Target, a LuxR C-terminal-related transcriptional regulator from Nannocystis pusilla: MLTTRQREILVRVASGMAGKEIAGDLGIALKTVEFHKARISQQLGLRSRAAMTRYALEHGLAPLRKRD

Starting antibody Fv: VH: QVQLQQSGAELVRPGTSVKVSCKASGYTFTDYAIEWIKQRPGQGLEWIGVIIPGEDEINYNEKFRVKATLTADKSSSTAYMQLSSLTSDDSAVYFCARYDDDYWGQGTLVTVSA VL: DIVMTQAAPSVPVTPGESVSISCRSSKSLLDFFDEILLFWFLQRPGQSPQVLIYRLSNRSSGVPDRFSGSGSGTAFTLRISRVEAEDVGVYYCMQTALLTYTFGSGTRLEIK

The predicted pose of the binder on its target:
Amino acid sequence: MLTTRQREILVRVASGMAGKEIAGDLGIALKTVEFHKARISQQLGLRSRAAMTRYALEHGLAPLRKRD
Amino acid sequence: QVQLQQSGAELVRPGTSVKVSCKASGYTFTDYAIEWIKQRPGQGLEWIGVIIPGEDEINYNEKFRVKATLTADKSSSTAYMQLSSLTSDDSAVYFCARYDDDYWGQGTLVTVSA
Amino acid sequence: DIVMTQAAPSVPVTPGESVSISCRSSKSLLDFFDEILLFWFLQRPGQSPQVLIYRLSNRSSGVPDRFSGSGSGTAFTLRISRVEAEDVGVYYCMQTALLTYTFGSGTRLEIK
């Protein structure tokens, strides 16, 4: 089961955000984003943006980001 | 300036526990992770685990999951590592670090001796 | 776990020459953003380790440009140009792409 923070990161990964963008958007250090990505990869066996994006779509995790 | 000041050397008996402290100063303690690293004499580095005080997150190297317990006290900006059921294999220097930014504690020598 | 292999336990070098130190990972270190989460550390005798290179090729603050990191997927190289006496020590690679984070076994740089 992903934590709330891990879901927040996963949604942003699926929305195409870079690690620095995620860190800025969530107000946490880049290292903390990297830790959560490593944990998600370990827990779900997902090793690429494409795999993470497919997972998010399959589980109804909609992108949060608006372009405007 | 950022500093990680570790507690002093420990000489302890097999089967006991020891707690190493790592006091952080010069930055906001809850904004950064603290990593713990083991180095036996003349040996390489092993990652023990990480504690992220601001996220209330801890993760262990599986090899150390039973051996080590990581905690943090936000009010004193201090991270701790407790090692339990000590054996001679636990004799090592232990570092705390924010290594992404190249801040390291000075190391704490733990010697387990009968 | 990702196993990090540094096949050479030591590398001798003549001052002023260049040297390369190799590291291999048992799995890809590429993250979701196509970044390679590979670090290089130096530990000089009697000192704490220091970060030389983070995320494959980025030099840590104060690290001279004669240190450079490169590589792909599972094979990585630290290059040291114009080696100096102060470069003596043990060089470790480390991955942070997957938990548990893991170090290589280290490569000792020795001046001949």
């Amino acid at each position: 089961m992903l934590t709330t923070r891990q879901r927040e990161i996963l949604v942003r990964v699926a929305s195409g955000m870079a690690g620095k963008e995620i860190a800025g958007d969530l107000g946490i250090a880049l290292k903390t984003v990297e830790f959560h990505k490593a944990r998600i990869s370990q827990q779900l066996g997902l090793r690429s943006r494409a795999a993470m994006t497919r997972y998010a779509l399959e589980h109804g995790l909609a992108p949060l980001r608006k372009r405007d | 300036q950022v500093q990680l000041q570790q507690s002093g050397a420990e000489l302890v008996r097999p089967g006991t526990s020891v707690k190493v402290s790592c006091k952080a100063s010069g930055y906001t303690f809850t904004d950064y992770a603290i990593e713990w690293i083991k180095q036996r004499p003349g040996q390489g580095l092993e990652w023990i685990g990480v504690i992220i005080p601001g996220e209330d997150e801890i993760n262990y190297n599986e090899k150390f999951r039973v051996k080590a317990t990581l905690t943090a006290d936000k009010s004193s900006s201090t991270a701790y590592m407790q090692l339990s059921s000590l054996t001679s294999d636990d004799s090592a220097v232990y570092f705390c670090a924010r290594y992404d930014d190249d801040y390291w504690g000075q190391g704490t020598l733990v010697t387990v001796s009968a | 776990d990702i196993v990090m292999t540094q096949a050479a336990p030591s590398v001798p070098v003549t001052p002023g020459e260049s040297v390369s130190i190799s590291c291999r990972s048992s799995k890809s270190l590429l993250d979701f953003f196509d970044e390679i989460l590979l670090f290089w550390f130096l530990q000089r005798p009697g000192q704490s380790p220091q970060v030389l290179i983070y995320r494959l090729s980025n030099r840590s603050s104060g690290v001279p440009d004669r240190f450079s990191g490169s590589g792909s997927g599972t094979a990585f190289t630290l290059r040291i140009s114009r080696v100096e006496a102060e470069d003596v020590g043990v060089y470790y690679c480390m991955q942070t792409a997957l938990l548990t984070y893991t170090f290589g076994s280290g490569t000792r740089l020795e001046i001949k």

The site is mostly helical. The heavy chain (HC) gathers around target Phe35 and forms salt bridges with target Arg5, Lys31 and Arg39. The light chain (LC) sets two phenylalanines near target Val13 and Lys37, and two leucines near target Gln42. Antibody residues carry an HC or LC prefix and are numbered sequentially along each chain; unprefixed residues are the target's.

Every structure and effect on binding here is a computed estimate, and none has been measured. Each design is built from the best one so far, called the reference, and compared with it.

Should we worry that LC L98E + LC Y101D might spoil binding?

Yes, binding is predicted to worsen, and the start remains the reference. In CDR-L3, LC Leu98 rests against Ser41, Gln42 and Arg47, while LC Tyr101 grazes Lys31, Phe35 and Ala38. The new design cannot be placed reliably, so its contacts are unknown. Two carboxylates may cost more to pull out of water than the nearby positive charges repay.

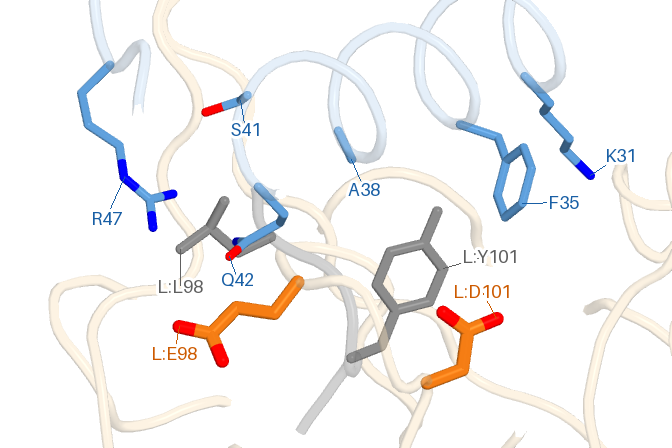
LC L98E + LC Y101D near Phe35, Gln42 and Arg47, with old side chains gray, new ones orange and target residues blue. Throughout, dashed lines are the polar contacts of just the one model drawn; some don't hold up in repeat predictions, and the text doesn't count them.

Does HC E55V + LC L98I bind less well than the reference?

Yes, far less well in the prediction, and both changes are dropped. HC Glu55, in CDR-H2, pairs with Arg5, hydrogen-bonds to His36 and touches Thr32. Valine can make neither polar interaction, and isoleucine alters the shape facing Arg47. No dependable bound structure emerges, and either change could be responsible.

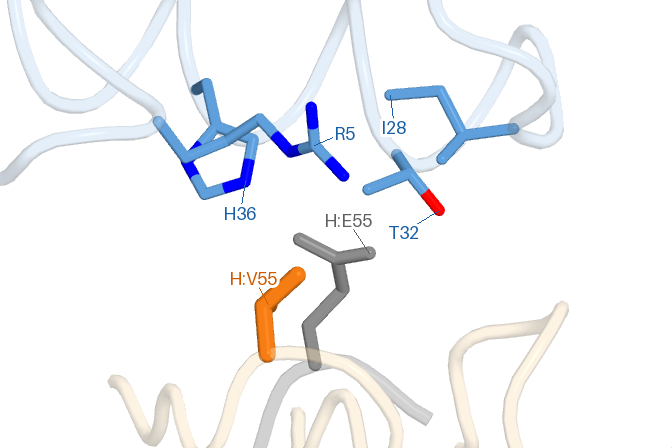
HC E55V with target Arg5, Ile28, Thr32 and His36.

What would you anticipate from HC I52M + HC E55L?

A large predicted decline, so the reference stands. HC Ile52 lies against Phe35, and methionine is longer and more flexible. Where the new side chains would sit is unclear, but this design also makes HC position 55 nonpolar, which suggests that Arg5 and His36 prefer a polar partner.

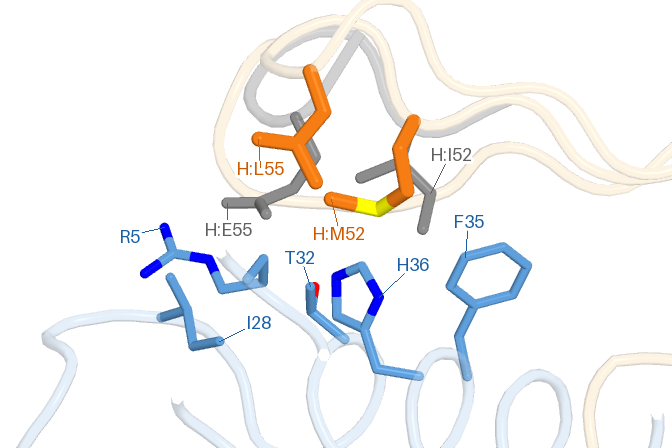
HC I52M + HC E55L laid onto the reference's pose, near target Arg5, Phe35 and His36.

Is there reason to fear that HC I52L alone will wreck binding?

No, it is predicted to enhance it, and this design becomes the reference. HC Leu52 keeps the Phe35 contact and also reaches Thr32. Nearby, HC Ile58 gains a backbone hydrogen bond to Arg39, although LC Leu98 loses Ser41. Moving the side chain's branch one carbon outward may let CDR-H2 settle better against the helix.

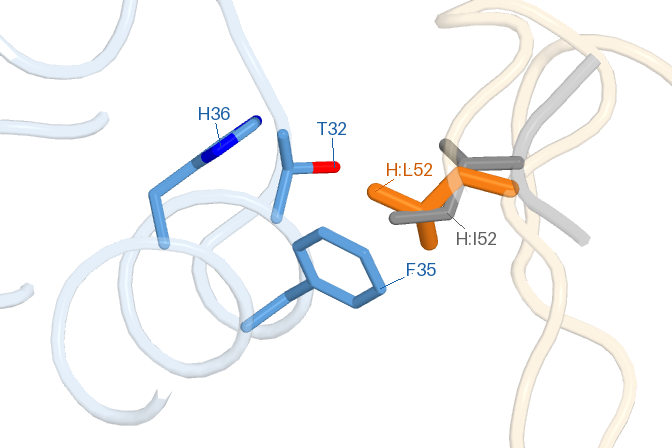
HC I52L with target Thr32, Phe35 and His36.

Does LC F32M + LC F33L hold the target less well than the reference?

No, it is modelled to bind better, and both CDR-L1 changes are kept. LC Phe32 touches Lys37, Ser48 and Met52. Methionine retains these, adds Val13, Ile40 and Ser41, and trades a backbone hydrogen bond to Arg49 for one with the backbone of Arg47. LC Leu33 keeps only Lys37 from its predecessor's broad patch, while LC Asp34 gains a salt bridge to Arg49 and LC Ser28 a backbone hydrogen bond to Arg47. Flexible methionine plausibly fits this largely nonpolar surface better than a rigid ring, though the credit cannot be divided.

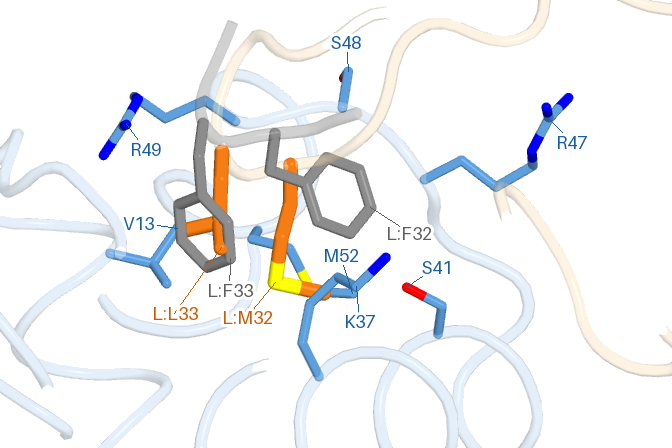
LC F32M + LC F33L among target Val13, Lys37, Arg47, Arg49 and Met52.

If you tried LC D31Q + LC L37W, what would you expect?

A decline in computed binding, so neither is kept. LC Asp31 forms a salt bridge with Lys37, whereas neutral glutamine only brushes Arg47. LC Leu37 hardly reaches Lys37, but tryptophan presses against Leu30, Lys31 and Glu34. The antibody shifts, bringing LC Asp34 to Ala18 and Gly19 but also near the like-charged Glu34, and hydrogen bonds to Arg39 and Arg47 disappear. The added packing apparently does not repay these polar losses.

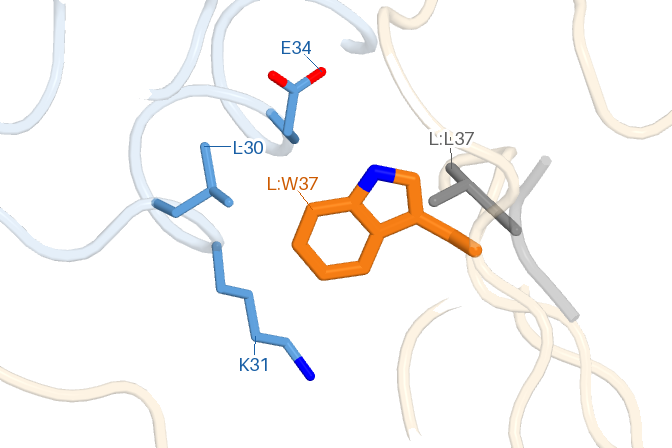
LC L37W by target Leu30, Lys31 and Glu34, with the old binder laid onto the new pose.

Should LC L37E + LC T100D make us nervous about binding?

No, binding is expected to improve, and this is the new reference. LC Glu37 turns a marginal contact with Lys37 into a salt bridge, despite lying near Glu34. LC Thr100 has no consistent contact, and aspartate only skims Gln42. LC Leu33 also picks up Gly19. A second acid at Lys37 is a plausible explanation, but the changes are not tested separately.

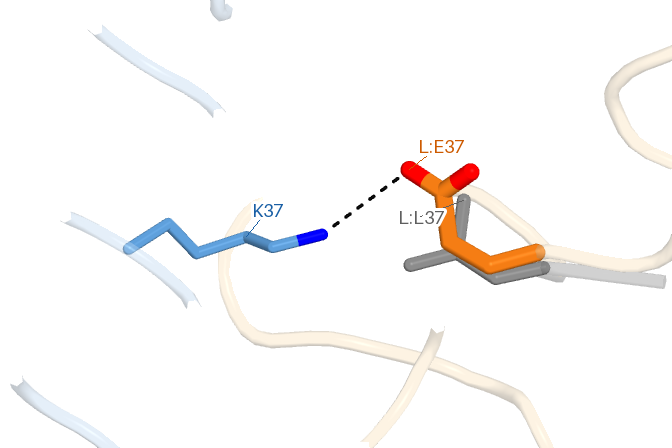
LC L37E with target Lys37.

Is HC L52I + LC L33K a weaker binder than the reference?

Yes, much weaker by prediction, and it is set aside. The HC change undoes the favorable leucine at Thr32 and Phe35. The LC change puts a positive charge where leucine touches Gly19 and Lys37, so repulsion may add to the loss. There is no trustworthy bound structure to confirm this.

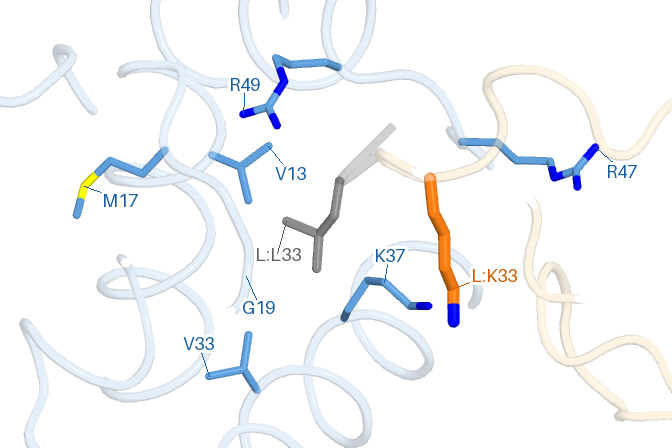
LC L33K laid onto the reference's pose, near target Gly19, Lys37 and Arg49.

What outcome would you anticipate for HC L52N + LC L98G?

A steep fall in predicted binding, leaving the reference unchanged. Asparagine puts a polar amide where HC Leu52 meets Thr32 and Phe35. Glycine removes the side chain lying against Arg47 and may loosen CDR-L3. The antibody's placement becomes uncertain, perhaps because both chains give up nonpolar contact.

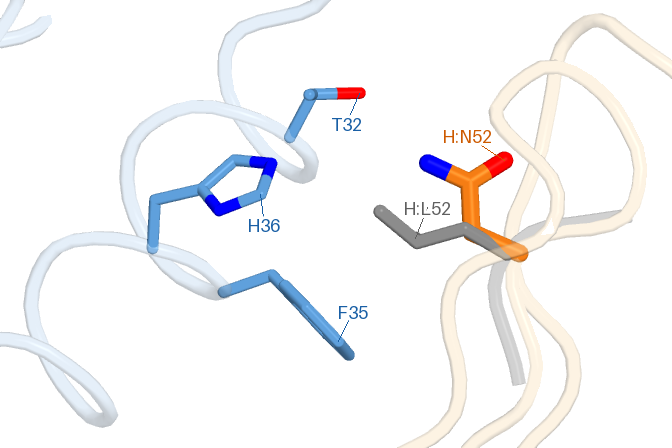
HC L52N laid onto the reference's pose, beside target Thr32, Phe35 and His36.

Need we worry about HC V50I + LC L29F?

No, predicted binding is about the same, and the reference stays. In CDR-H2, HC Ile50 keeps valine's contact with Phe35 and adds Lys31, while LC Phe29 loses leucine's faint touch on Arg47. Elsewhere, HC Glu55 regains a salt bridge to Arg5 that the reference lacks, but HC Asn59 loses hydrogen bonds to Phe35 and Arg39. The gains and losses may cancel.

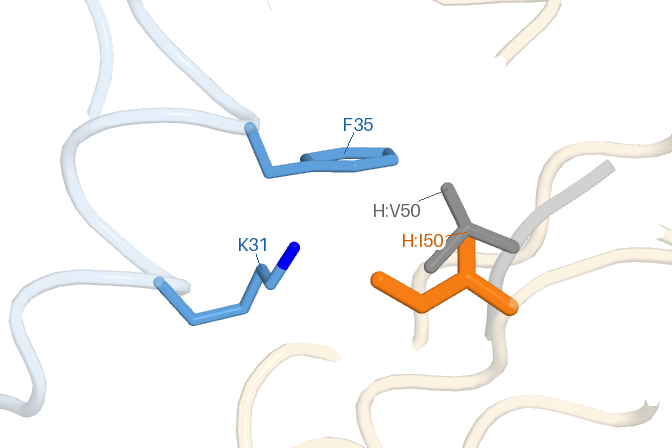
HC V50I with target Lys31 and Phe35.

Does LC L33E + LC L99I bind less well than the reference?

Yes, it is predicted to bind far less well and is discarded. LC Leu33 lies against Gly19 and Lys37, and LC Leu99 against Ala38 and Gln42; their replacements cannot be located with confidence. Both charges at LC position 33 have now accompanied large losses, hinting that it needs a nonpolar side chain, although isoleucine could also disturb CDR-L3.

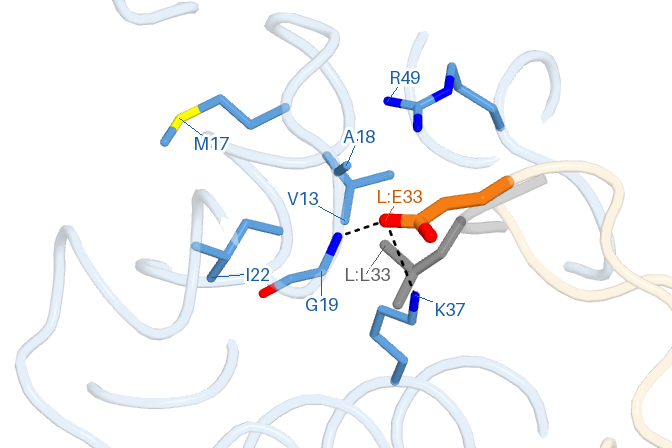
LC L33E among target Val13, Gly19, Ile22, Lys37 and Arg49.

How would you expect HC E55H + LC L29K to turn out?

Modelled binding declines sharply, so the reference holds. Histidine removes the negative charge from the residue that hydrogen-bonds to His36, and lysine brings a positive charge to a position bordering Arg47. Either could be unwelcome on this basic surface, but the complex is too uncertain to show which.

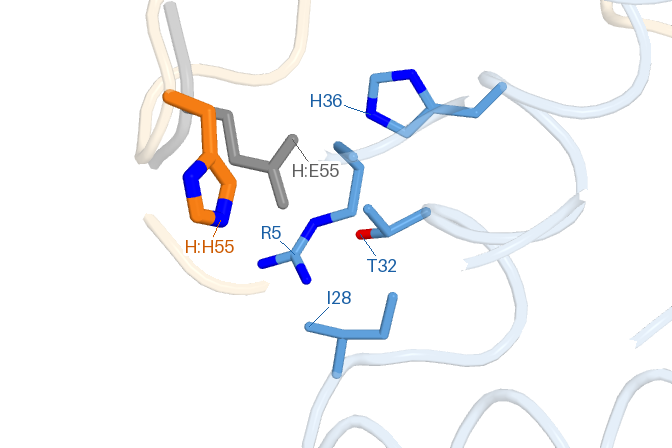
HC E55H laid onto the reference's pose, near target Arg5, Thr32 and His36.

Is it fair to worry that LC M32E + LC D100H will damage binding?

Yes, binding is predicted to worsen greatly, and neither change is kept. LC Glu32 makes a salt bridge to Lys37 and a hydrogen bond to Ser41, but gives up methionine's contacts with Val13 and Ile40 and its backbone bond to Arg47. LC His100 loses aspartate's slight contact with Gln42. The new polar bonds probably fail to offset placing a charge in nonpolar surroundings, though histidine may contribute.

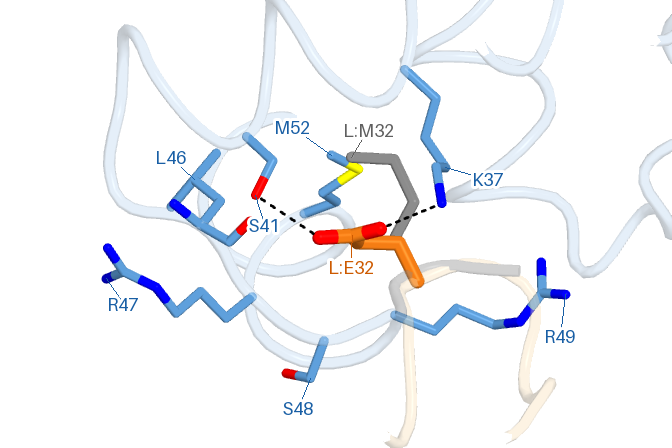
LC M32E with target Lys37, Ser41, Arg47 and Met52.

Would HC I58V + LC D100S bind less well than the reference?

No, about as well in the prediction, and the reference is retained. HC position 58 bonds to Arg39 through its backbone, which valine preserves. LC Ser100 makes no lasting contact, but aspartate has little to lose. This tolerance suggests that the earlier gain from LC L37E + LC T100D owes more to the glutamate.

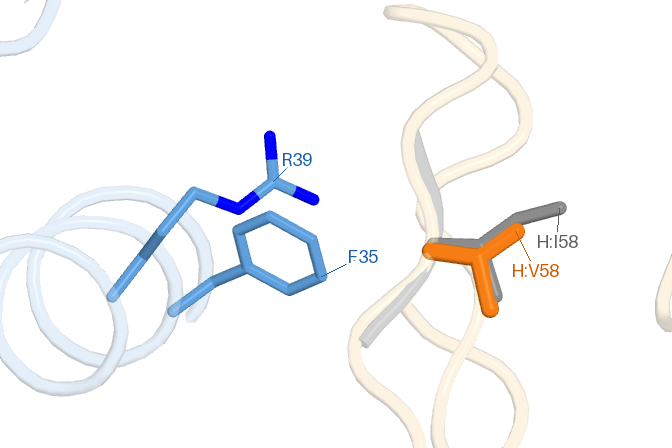
HC I58V with target Phe35 and Arg39.

If you tried HC A33E + HC E35Y, what would you anticipate?

A large drop in predicted binding, so the reference stays. In CDR-H1, HC Ala33 rests against Lys31 and HC Glu35 forms a salt bridge with it. Tyrosine cannot keep that bridge, and both replacements are bulkier. The design has no reliable bound structure, but the result suggests that an acid at HC position 33 cannot stand in for the one lost, or that the larger side chains crowd the lysine.

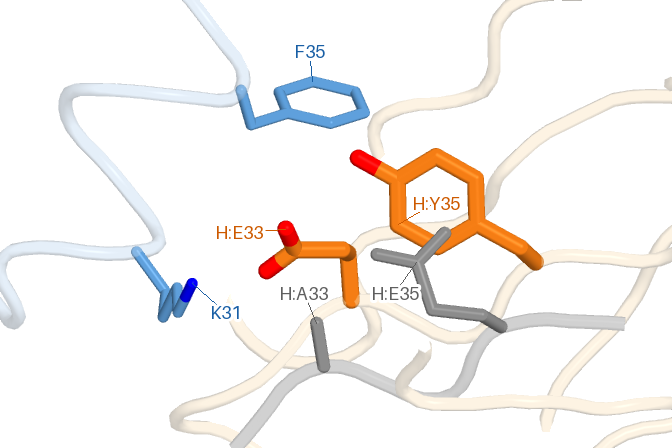
HC A33E + HC E35Y with target Lys31 and Phe35.

Should we be concerned that HC L52I + LC M32S will hurt binding?

Yes, binding is predicted to worsen, and these changes are dropped. Small, polar LC Ser32 touches only Ser48 and Met52, losing methionine's reach to Val13, Lys37, Ile40 and Ser41. HC Ile52 still meets Thr32 and Phe35, so touching Thr32 cannot by itself explain leucine's advantage. The bond from HC Ile58 to Arg39, which arrived with leucine, disappears. Both changes may contribute.

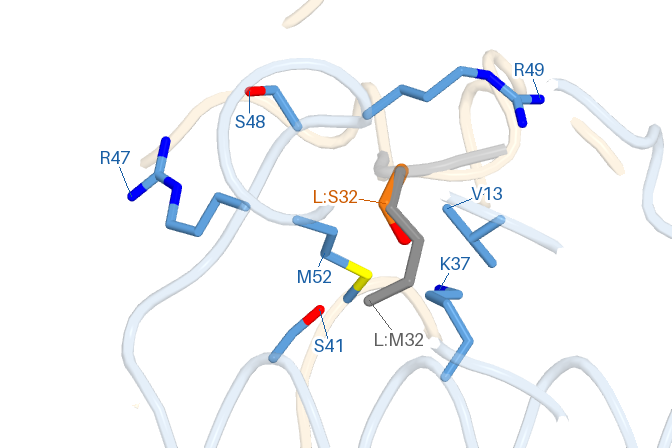
LC M32S among target Val13, Lys37, Ser41, Ser48 and Met52.

The best design overall carries HC I52L + LC F32M + LC F33L + LC L37E + LC T100D. It is predicted to bind far better than the start, with moderate confidence in the modelled interface.

Its sequence: VH: QVQLQQSGAELVRPGTSVKVSCKASGYTFTDYAIEWIKQRPGQGLEWIGVILPGEDEINYNEKFRVKATLTADKSSSTAYMQLSSLTSDDSAVYFCARYDDDYWGQGTLVTVSA VL: DIVMTQAAPSVPVTPGESVSISCRSSKSLLDMLDEIELFWFLQRPGQSPQVLIYRLSNRSSGVPDRFSGSGSGTAFTLRISRVEAEDVGVYYCMQTALLDYTFGSGTRLEIK

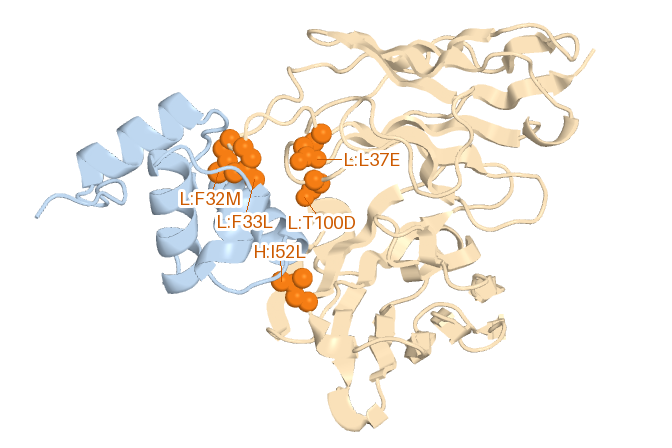
The whole final complex, with the target pale blue, the antibody pale orange and the side chains that differ from the start as orange spheres.

The predictions favor two nonpolar patches bordered by acids. One covers Phe35, with leucine the best residue tried at HC position 52 and valine or isoleucine at HC position 50. The other faces Val13, Ile40 and Met52, where a long, flexible methionine at LC position 32 does best, alongside LC Leu33. LC Leu98 and LC Leu99 also seem worth keeping, since every design that replaces one fares worse, though always with a second change.

Around these patches, the favored design offers HC Glu35 to Lys31, HC Glu55 to His36 near Arg5, LC Asp31 and LC Glu37 to Lys37, and LC Asp34 to Arg49. There appears to be some freedom at HC position 58, which bonds through its backbone, and at LC position 100, which hardly meets the target.

The predictions argue against charged or small polar side chains in the nonpolar patches, even where a salt bridge is on offer. They also argue against replacing the acids that face Lys31, His36 and Lys37, and possibly against large side chains crowding Lys31. Most of these lessons come from paired changes, so they are firmer as a pattern than for any single position.